Side-chain swaps in an antibody Fv against ribosome-binding factor A

The target was ribosome-binding factor A from Alphaproteobacteria, with this sequence: MPVLKLYKDKNIDCKIDLVLIEDYLIKIMNAELNAKFENCQIIWITTEIFKSEYKIYGELLLRKNENRTNLIKNNFLNKIGKKLSKSFSTNIRLRSFSIKDELINAAQIKLGEDDDR

The starting Fv, numbered sequentially along each chain, was: VH: EVQLQESGPSLVKPSQTLSLTCSVTGDDYDWPEYSWIRKFPGNKLEYMGYILEDDHKYYHPSLKSRISITRDTSKNQYYLQLNSVTTEDTATYYCARELLIYWGQGTSVTVSS VL: DIVLTQSPATLSVTPGDSVSLSCRASQSVSNRLHWYQQKSHESPRLLIKYVSKSASGIPSRFSGSGSGTDFTLSINSVETEDFGMYFCQQGLGQPETFGGGTKLEIK

The two are predicted to dock like this:
């Protein structure tokens, strides 16, 4: 973590290259959330968003961190929200969720590592 | 059209501080990242660091103890300060913008007694 | 740091030849691999961004390919104006790093 999930309506397009946006967002996560570059993940989900003026919906998953105040998180959400809203010319809604470490379980499986032995 | 121009001294003595300015002219920018890169004799390029719109900075770990990148948005200028220089800091210094899409002309700096 | 290894160090060709320049990363850089040209007494110029996307105003004889750790810049029918240094650069890992360069020179 952080993990930023971005749900995008299938009928909107970005004015600029998505990879450029991703690279900028990772730098902002490092700068404003003190996240390590290697721990930042951005996931795009193209879907249909019905009955909403917000054609981008984002969820930010964070580990709970005492040094990340609500002010820090709100400023981050507002900053990236303005950037994304401009880049896609649409309304955006963002939420962040801070999860205590003891509530997180994880596995990382790499294809082709030695499990045939 | 966006143009970047580096300026500063071409000769700096060892142990002194190198101070360079990047002056930017042209249209308004949507991607507020400025970077400093240097090219050593022998064509080796080193990415030194960057500054974002909110004055958030990243520095190369090997330079972190002696580098400072700052800006003055009212003058549209970006600054590099490198403390305690040695002859190994002799290089051509470039500023770059927008994820290294726009580069300045470069300024040659020699560190010599 | 992510090390980018460029080969060959020097490539001597006759105008009209087609060439390939190699860049190998010490670990995956995803698609954050870019190519720059630097002619004598000039600043670097972006040729190819994100592995295979041509920068604005770049001739079609330049193309890029590869993925992960293994990348290639291709120049189809080299012109006299193409001689100079070529650098790859990765923008995924911090610090961002450059390859050591390939010098393209006239045979």
């Amino acid at each position: 973590m952080p993990v930023l999930k971005l749900y995008k309506d299938k009928n909107i397009d970005c004015k600029i290259d998505l990879v450029l946006i991703e690279d900028y967002l990772i730098k902002i996560m490092n700068a404003e959330l003190n996240a390590k570059f290697e721990n930042c993940q951005i996931i795009w989900i193209t879907t249909e968003i019905f009955k909403s003026e917000y054609k981008i919906y984002g969820e930010l998953l964070l580990r709970k961190n005492e040094n990340r105040t609500n002010l820090i998180k709100n400023n981050f959400l507002n900053k990236i929200g303005k950037k994304l809203s401009k880049s896609f010319s649409t309304n955006i809604r963002l939420r962040s969720f801070s999860i205590k470490d003891e509530l997180i379980n994880a596995a990382q499986i790499k294809l082709g590592e030695d499990d045939d032995r | 059209e966006v143009q970047l121009q580096e300026s500063g001294p071409s000769l700096v003595k060892p142990s002194q501080t190198l101070s360079l300015t990047c002056s930017v002219t042209g249209d308004d920018y949507d991607w507020p990242e400025y970077s400093w890169i240097r090219k050593f004799p022998g064509n080796k390029l080193e990415y030194m660091g960057y500054i974002l719109e909110d004055d958030h900075k990243y520095y190369h770990p090997s330079l972190k103890s002696r580098i400072s990148i700052t800006r003055d948005t009212s003058k549209n200028q970006y600054y590099l300060q490198l403390n305690s220089v040695t002859t190994e800091d002799t290089a051509t210094y470039y500023c770059a913008r927008e994820l290294l899409i726009y580069w300045g002309q470069g300024t040659s700096v020699t560190v010599s007694s | 740091d992510i090390v980018l290894t460029q080969s060959p160090a020097t490539l001597s060709v006759t105008p009209g030849d087609s060439v390939s320049l190699s860049c190998r990363a010490s670990q995956s850089v995803s698609n954050r691999l870019h190519w720059y040209q630097q002619k004598s007494h000039e600043s670097p110029r972006l040729l190819i961004k994100y592995v295979s996307k041509s920068a604005s105003g770049i001739p079609s004889r330049f193309s890029g390919s590869g993925s992960g750790t293994d990348f290639t810049l291709s120049i189809n029918s080299v012109e006299t104006e193409d001689f100079g240094m070529y650098f790859c650069q990765q923008g995924l890992g911090q610090p961002e790093t450059f390859g050591g360069g390939t010098k393209l020179e006239i045979k």

All structures and binding outcomes here were predicted by computation, and none was measured.

The first round combined heavy-chain D30Y and L52V, and predicted affinity fell relative to the starting design. In CDR-H1, D30 had formed a salt bridge with target K86 and a backbone hydrogen bond with target K83. In CDR-H2, L52 had rested against target K27 and I28. The variant could not be placed reliably on the target, so neither the lost charge nor the shorter side chain could be singled out. The starting design remained the parent sequence.

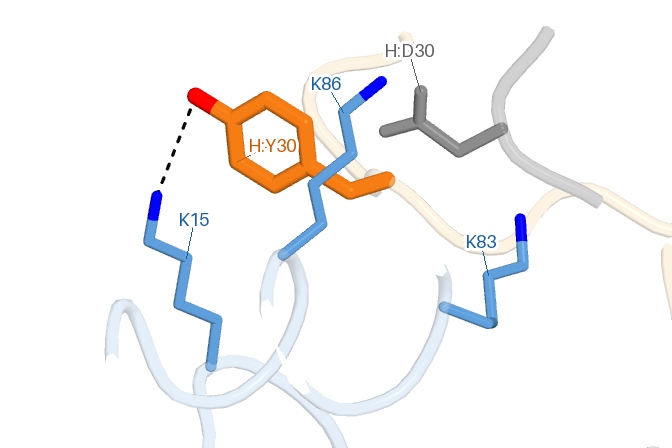
Heavy-chain D30Y is shown near target K15, K83 and K86, with the old side chain gray, the new one orange and target residues blue. The close-ups each come from a single predicted structure, whose polar contacts are dashed; the text follows the consensus of the predictions, so the two can differ.

Round two paired heavy-chain L52P with D54T, and the prediction pointed to a loss in affinity. D54, also in CDR-H2, had formed a salt bridge with target K79 while lying near the like charge of target E32. Threonine removed both attraction and repulsion, and proline may have distorted the loop. With no trustworthy model of the complex, the cause stayed open, and both swaps were dropped.

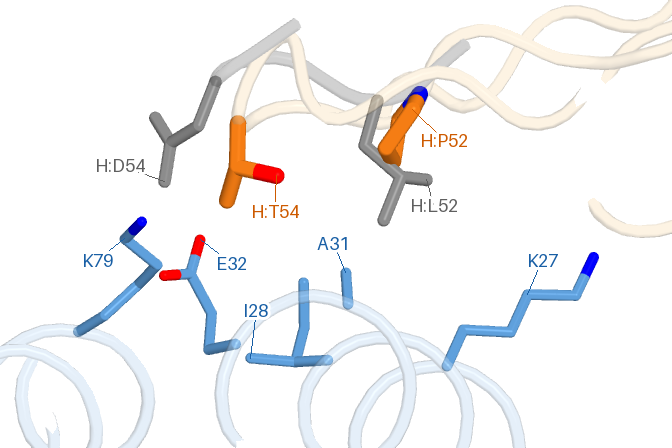
Heavy-chain L52P and D54T are shown with target K27, I28, A31, E32 and K79.

With heavy-chain E33I in round three, predicted binding improved greatly. This CDR-H1 glutamate had formed a salt bridge with target K27, whereas isoleucine packed against target D23, Y24 and K27. Nearby, heavy-chain W31 left target L20, reached target L25 and L84, and hydrogen-bonded to target S87. A nonpolar group probably suited this stretch of helix better than a partly buried charge near an aspartate, even at the cost of a salt bridge. The variant became the parent sequence.

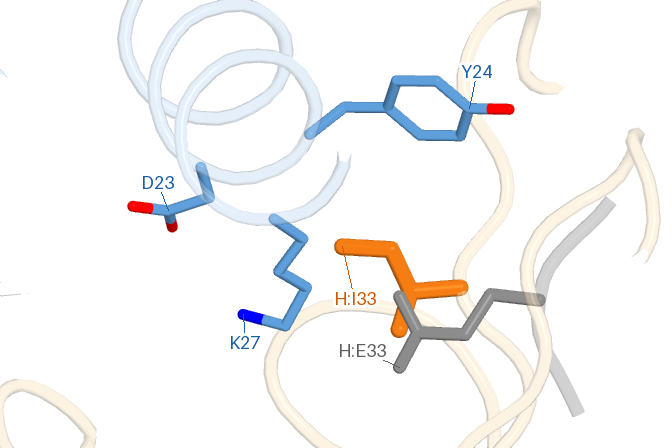
Heavy-chain E33I is shown with target D23, Y24 and K27.

Round four tested heavy-chain P32T and E53Q, and computed affinity went up. Position 32 in CDR-H1 only grazed target Y24, before and after. In CDR-H2, E53 had formed a salt bridge with target K83, while Q53 made a backbone hydrogen bond with target Y24. Heavy-chain D54 also lost its bridge to target K79. The loops may have settled better around the tyrosine, but neither swap could be credited alone. Both were carried forward.

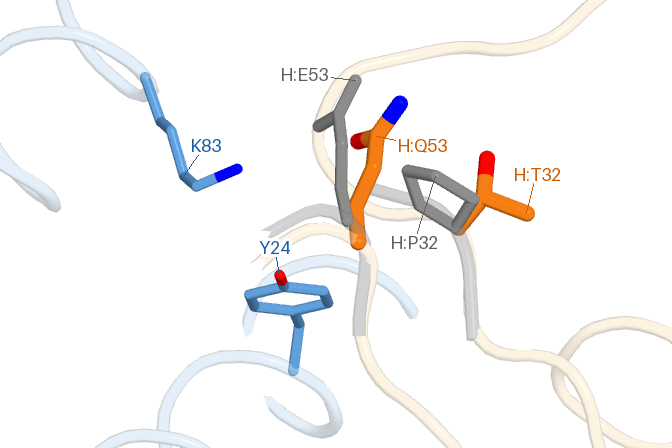
Heavy-chain P32T and E53Q are shown with target Y24 and K83.

When introduced in round five, heavy-chain L52F was predicted to impair binding severely. Phenylalanine kept the leucine's contacts with target Y24, K27 and I28 and added target A31. However, heavy-chain Q53 lost its backbone bond to target Y24, and heavy-chain W31 and Y50 lost packing on target I16 and F37, respectively. The ring probably fitted poorly and displaced its neighbours, which new salt bridges elsewhere did not offset. Leucine stayed.

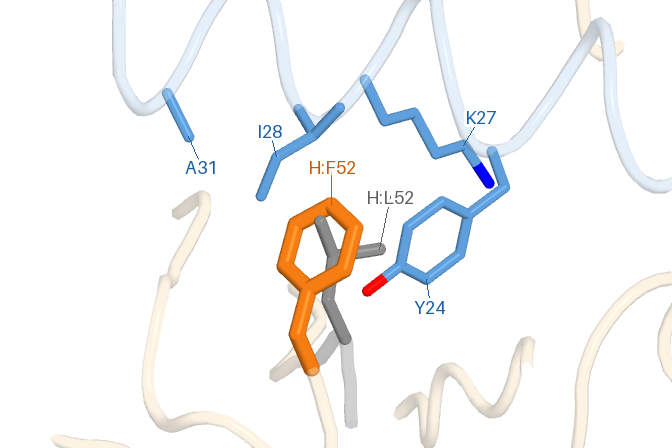
Heavy-chain L52F is shown with target Y24, K27, I28 and A31.

Predicted affinity after heavy-chain D30S and light-chain G91V, in round six, was about unchanged. Serine gave up the salt bridge with target K86 but kept the backbone hydrogen bond to target K83 and packed against that lysine. Light-chain position 91, in CDR-L3, made no lasting contact as either residue. The bridge therefore seemed dispensable, at least in this pairing. Neither swap was kept.

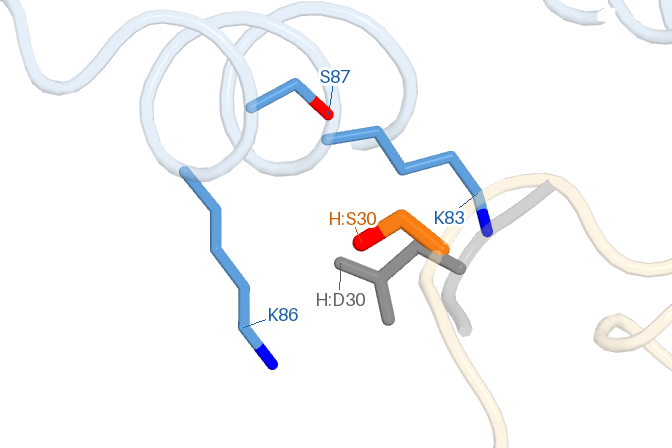
Heavy-chain D30S is shown with target K83, K86 and S87.

The round seven variant carried heavy-chain Y50H and L52I, both in CDR-H2, and its predicted affinity decreased sharply. Y50 had spanned target K27 and F37, but the smaller histidine reached only K27. Isoleucine touched the same target residues as leucine, though it branches closer to the backbone. Heavy-chain Y58 also lost target F37, and the backbone bonds from heavy-chain D30 and Q53 disappeared. Lost aromatic packing, altered loop shape or both could have been responsible, and the parent sequence stood.

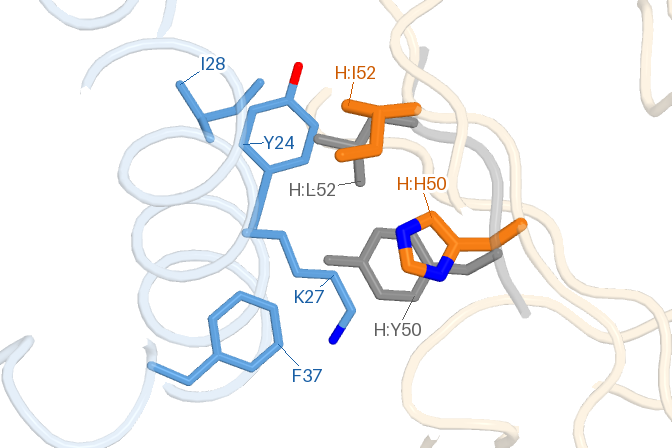
Heavy-chain Y50H and L52I are shown with target Y24, K27, I28 and F37.

For heavy-chain H56N in round eight, the prediction suggested no real difference in affinity. This CDR-H2 histidine had packed against target I28, A31 and E32 and hydrogen-bonded to E32. Asparagine packed only against A31 but preserved the hydrogen bond. A neutral donor appeared able to replace the ring here, although the swap was not adopted.

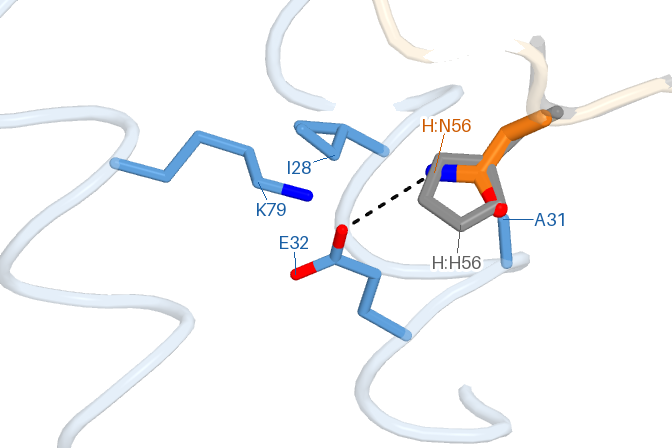
Heavy-chain H56N is shown with target I28, A31, E32 and K79.

Round nine introduced heavy-chain Y29K, and modelled binding held roughly steady. The CDR-H1 tyrosine had leaned on target I16, while lysine found no stable partner. Next door, heavy-chain D30 moved its salt bridge from target K86 to K83 and lost its backbone bond. This edge of the interface seemed able to rearrange at little cost. Tyrosine was retained.

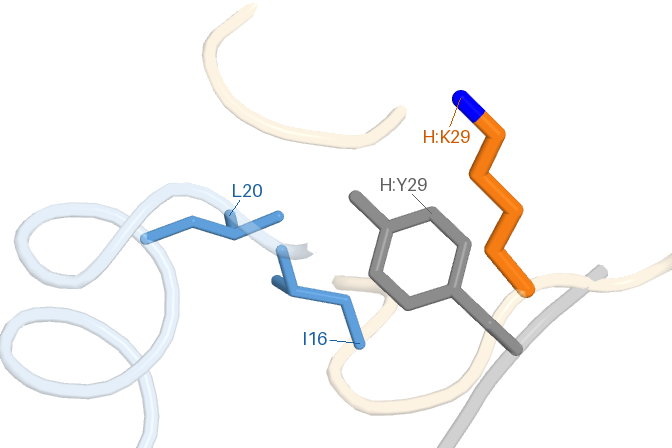
Heavy-chain Y29K is shown with target I16 and L20.

Light-chain Y50R, in round ten, left computed affinity essentially flat. Both residues at this CDR-L2 position packed against target V19, and heavy-chain L99 now touched that valine too. Arginine's long stem could presumably stand in for the ring, but its charge gained no salt bridge. The parent sequence did not change.

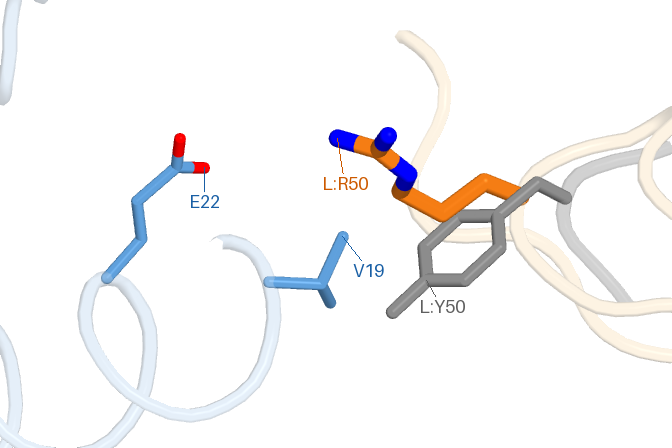
Light-chain Y50R is shown with target V19 and E22.

Introduced together in round eleven, heavy-chain H56N and L100N had little predicted effect on binding. Asparagine 56 again kept the contact with target A31 and the hydrogen bond to target E32. Position 100 in CDR-H3 had no persistent target contact before or after, which may explain its tolerance of a polar residue. Both swaps were set aside.

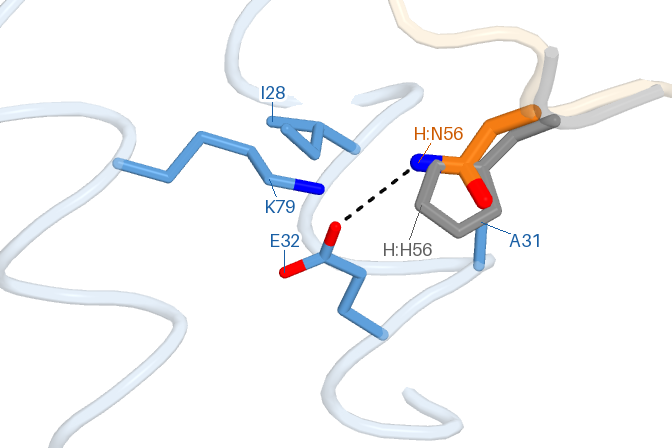
Heavy-chain H56N is shown with target I28, A31, E32 and K79.

Expected affinity after heavy-chain H56D, in round twelve, was about the same as before. Aspartate still touched target A31 and E32, but lost target I28 and replaced the hydrogen bond to E32 with like charges at close range. Meanwhile, heavy-chain Q53 gained a hydrogen bond to target K83, and heavy-chain D54 regained its bridge to target K79. These gains may have offset the repulsion. Histidine stayed.

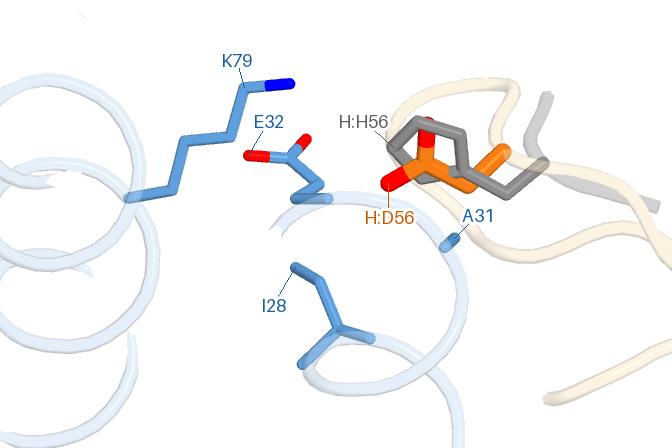
Heavy-chain H56D is shown with target I28, A31, E32 and K79.

The variant in round thirteen had heavy-chain Y50A and Q53G, and predicted affinity dropped steeply. Alanine lost the tyrosine's contacts with target K27 and F37, while glycine kept the backbone bond to target Y24. Together with round seven, this suggested that heavy-chain position 50 needed a large ring, although it was never changed alone and glycine could also have loosened the loop. The F37 contact was unlikely to be the whole explanation, since it had vanished in several neutral rounds. Both swaps were discarded.

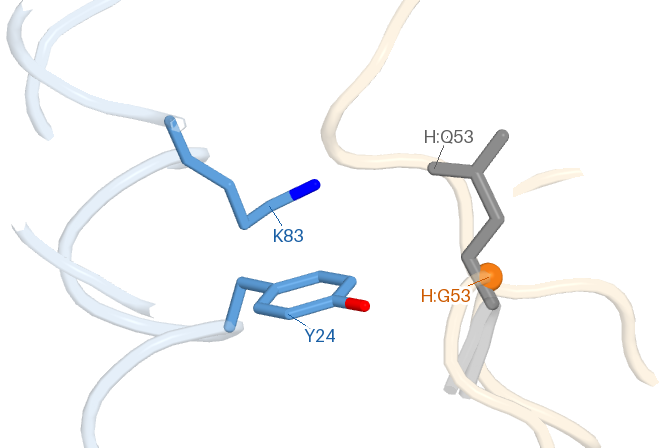
Heavy-chain Q53G is shown with target Y24 and K83.

Heavy-chain I33F, in round fourteen, looked unlikely to make a real difference to predicted affinity. Phenylalanine packed against target Y24 and K27, as isoleucine did in the parent sequence. Unlike heavy-chain position 52, this site accepted an aromatic ring, suggesting that nonpolar character mattered more than exact shape. Isoleucine was kept.

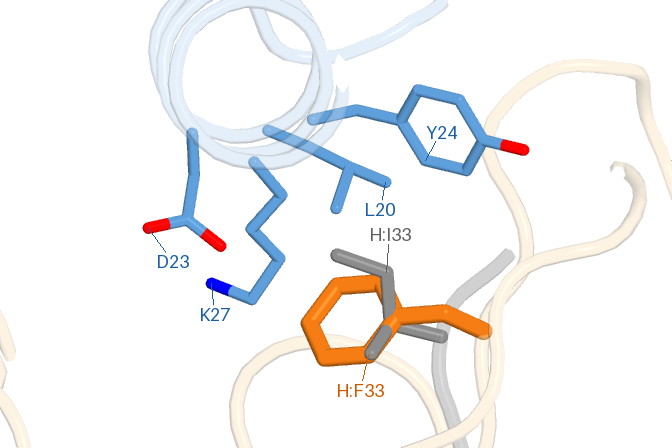
Heavy-chain I33F is shown with target L20, D23, Y24 and K27.

With heavy-chain E98D and light-chain E96Y in round fifteen, modelled binding improved. In CDR-H3, the shorter D98 only brushed target L20, against which E98 had packed. In CDR-L3, E96 had formed a salt bridge with target K27, whereas Y96 hydrogen-bonded to both target D23 and K27. A tyrosine hydroxyl can donate and accept, which plausibly suited this pair of opposite charges. Heavy-chain L99 also gained target V19. The two swaps were not separated, and both entered the parent sequence.

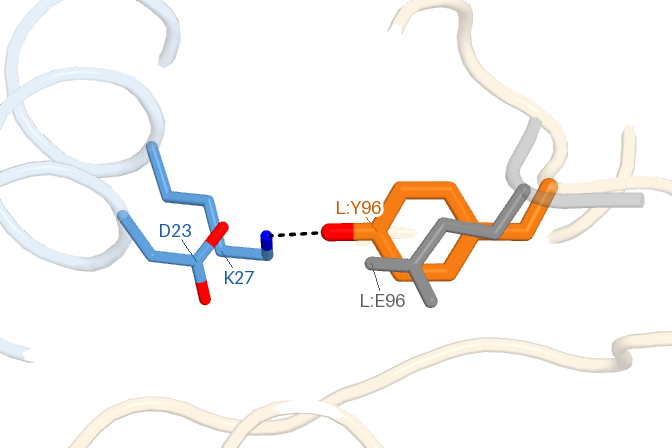
Light-chain E96Y is shown with target D23 and K27.

Round sixteen tried heavy-chain H56D on this new parent sequence, and computed affinity went far down. Aspartate again traded the hydrogen bond to target E32 for repulsion, and this time it also stopped packing against E32, keeping only target A31. Heavy-chain L99 lost target V19, and no compensating contacts appeared as they had in round twelve. The contacts only partly explained so large a difference, but the cost of this charge seemed to depend on the surrounding design. The swap was dropped.

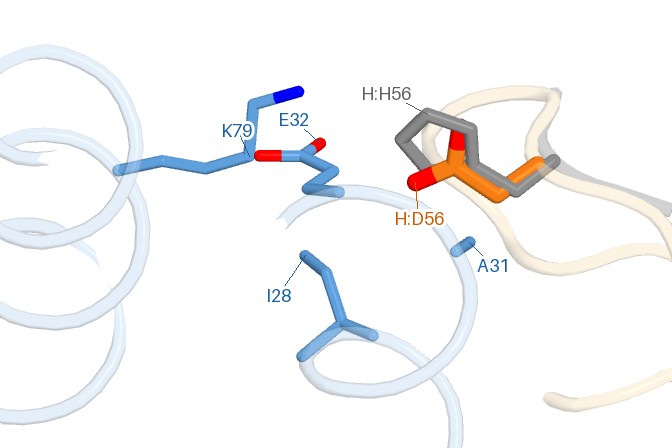
Heavy-chain H56D is shown with target I28, A31, E32 and K79.

The best design came from round fifteen and carried heavy-chain P32T, E33I, E53Q and E98D with light-chain E96Y. Its interface was modelled confidently, and it was predicted to bind far better than the starting design.

Its sequence was: VH: EVQLQESGPSLVKPSQTLSLTCSVTGDDYDWTIYSWIRKFPGNKLEYMGYILQDDHKYYHPSLKSRISITRDTSKNQYYLQLNSVTTEDTATYYCARDLLIYWGQGTSVTVSS VL: DIVLTQSPATLSVTPGDSVSLSCRASQSVSNRLHWYQQKSHESPRLLIKYVSKSASGIPSRFSGSGSGTDFTLSINSVETEDFGMYFCQQGLGQPYTFGGGTKLEIK

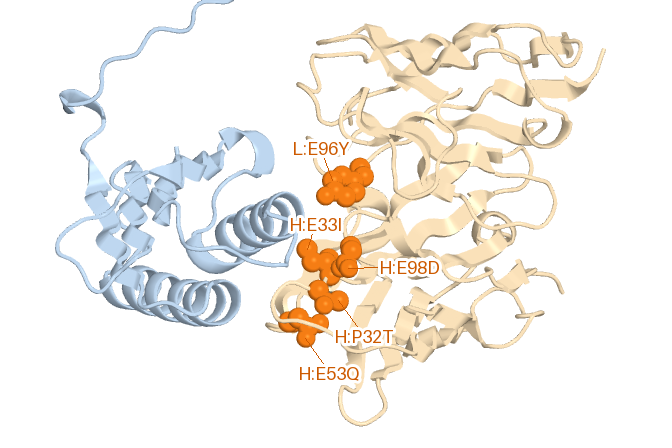
The whole final complex is shown with the target pale blue, the binder pale orange and side chains that differ from the start as orange spheres.

Overall, the predictions favored nonpolar packing on the target helix bearing D23, Y24, K27 and I28. The clearest gain came from replacing glutamate with isoleucine at heavy-chain 33, where phenylalanine served about as well. Heavy-chain W31 lay among target I16, I21, Y24, L25, K83 and L84, and heavy-chain L99 covered target V19, L20 and D23, though neither was varied. Leucine at heavy-chain 52 and tyrosine at heavy-chain 50 were favored, since every variant that replaced either fared worse.

For polar contacts, the predictions favored neutral partners: glutamine at heavy-chain 53 and tyrosine at light-chain 96, each gained alongside another swap, and histidine or asparagine at heavy-chain 56, facing target E32. Heavy-chain 29 and 100 and light-chain 50 and 91 tolerated the swaps tried. The predictions argued against a phenylalanine at heavy-chain 52, an acid at heavy-chain 56, and keeping a glutamate near target D23 merely for its salt bridge to target K27.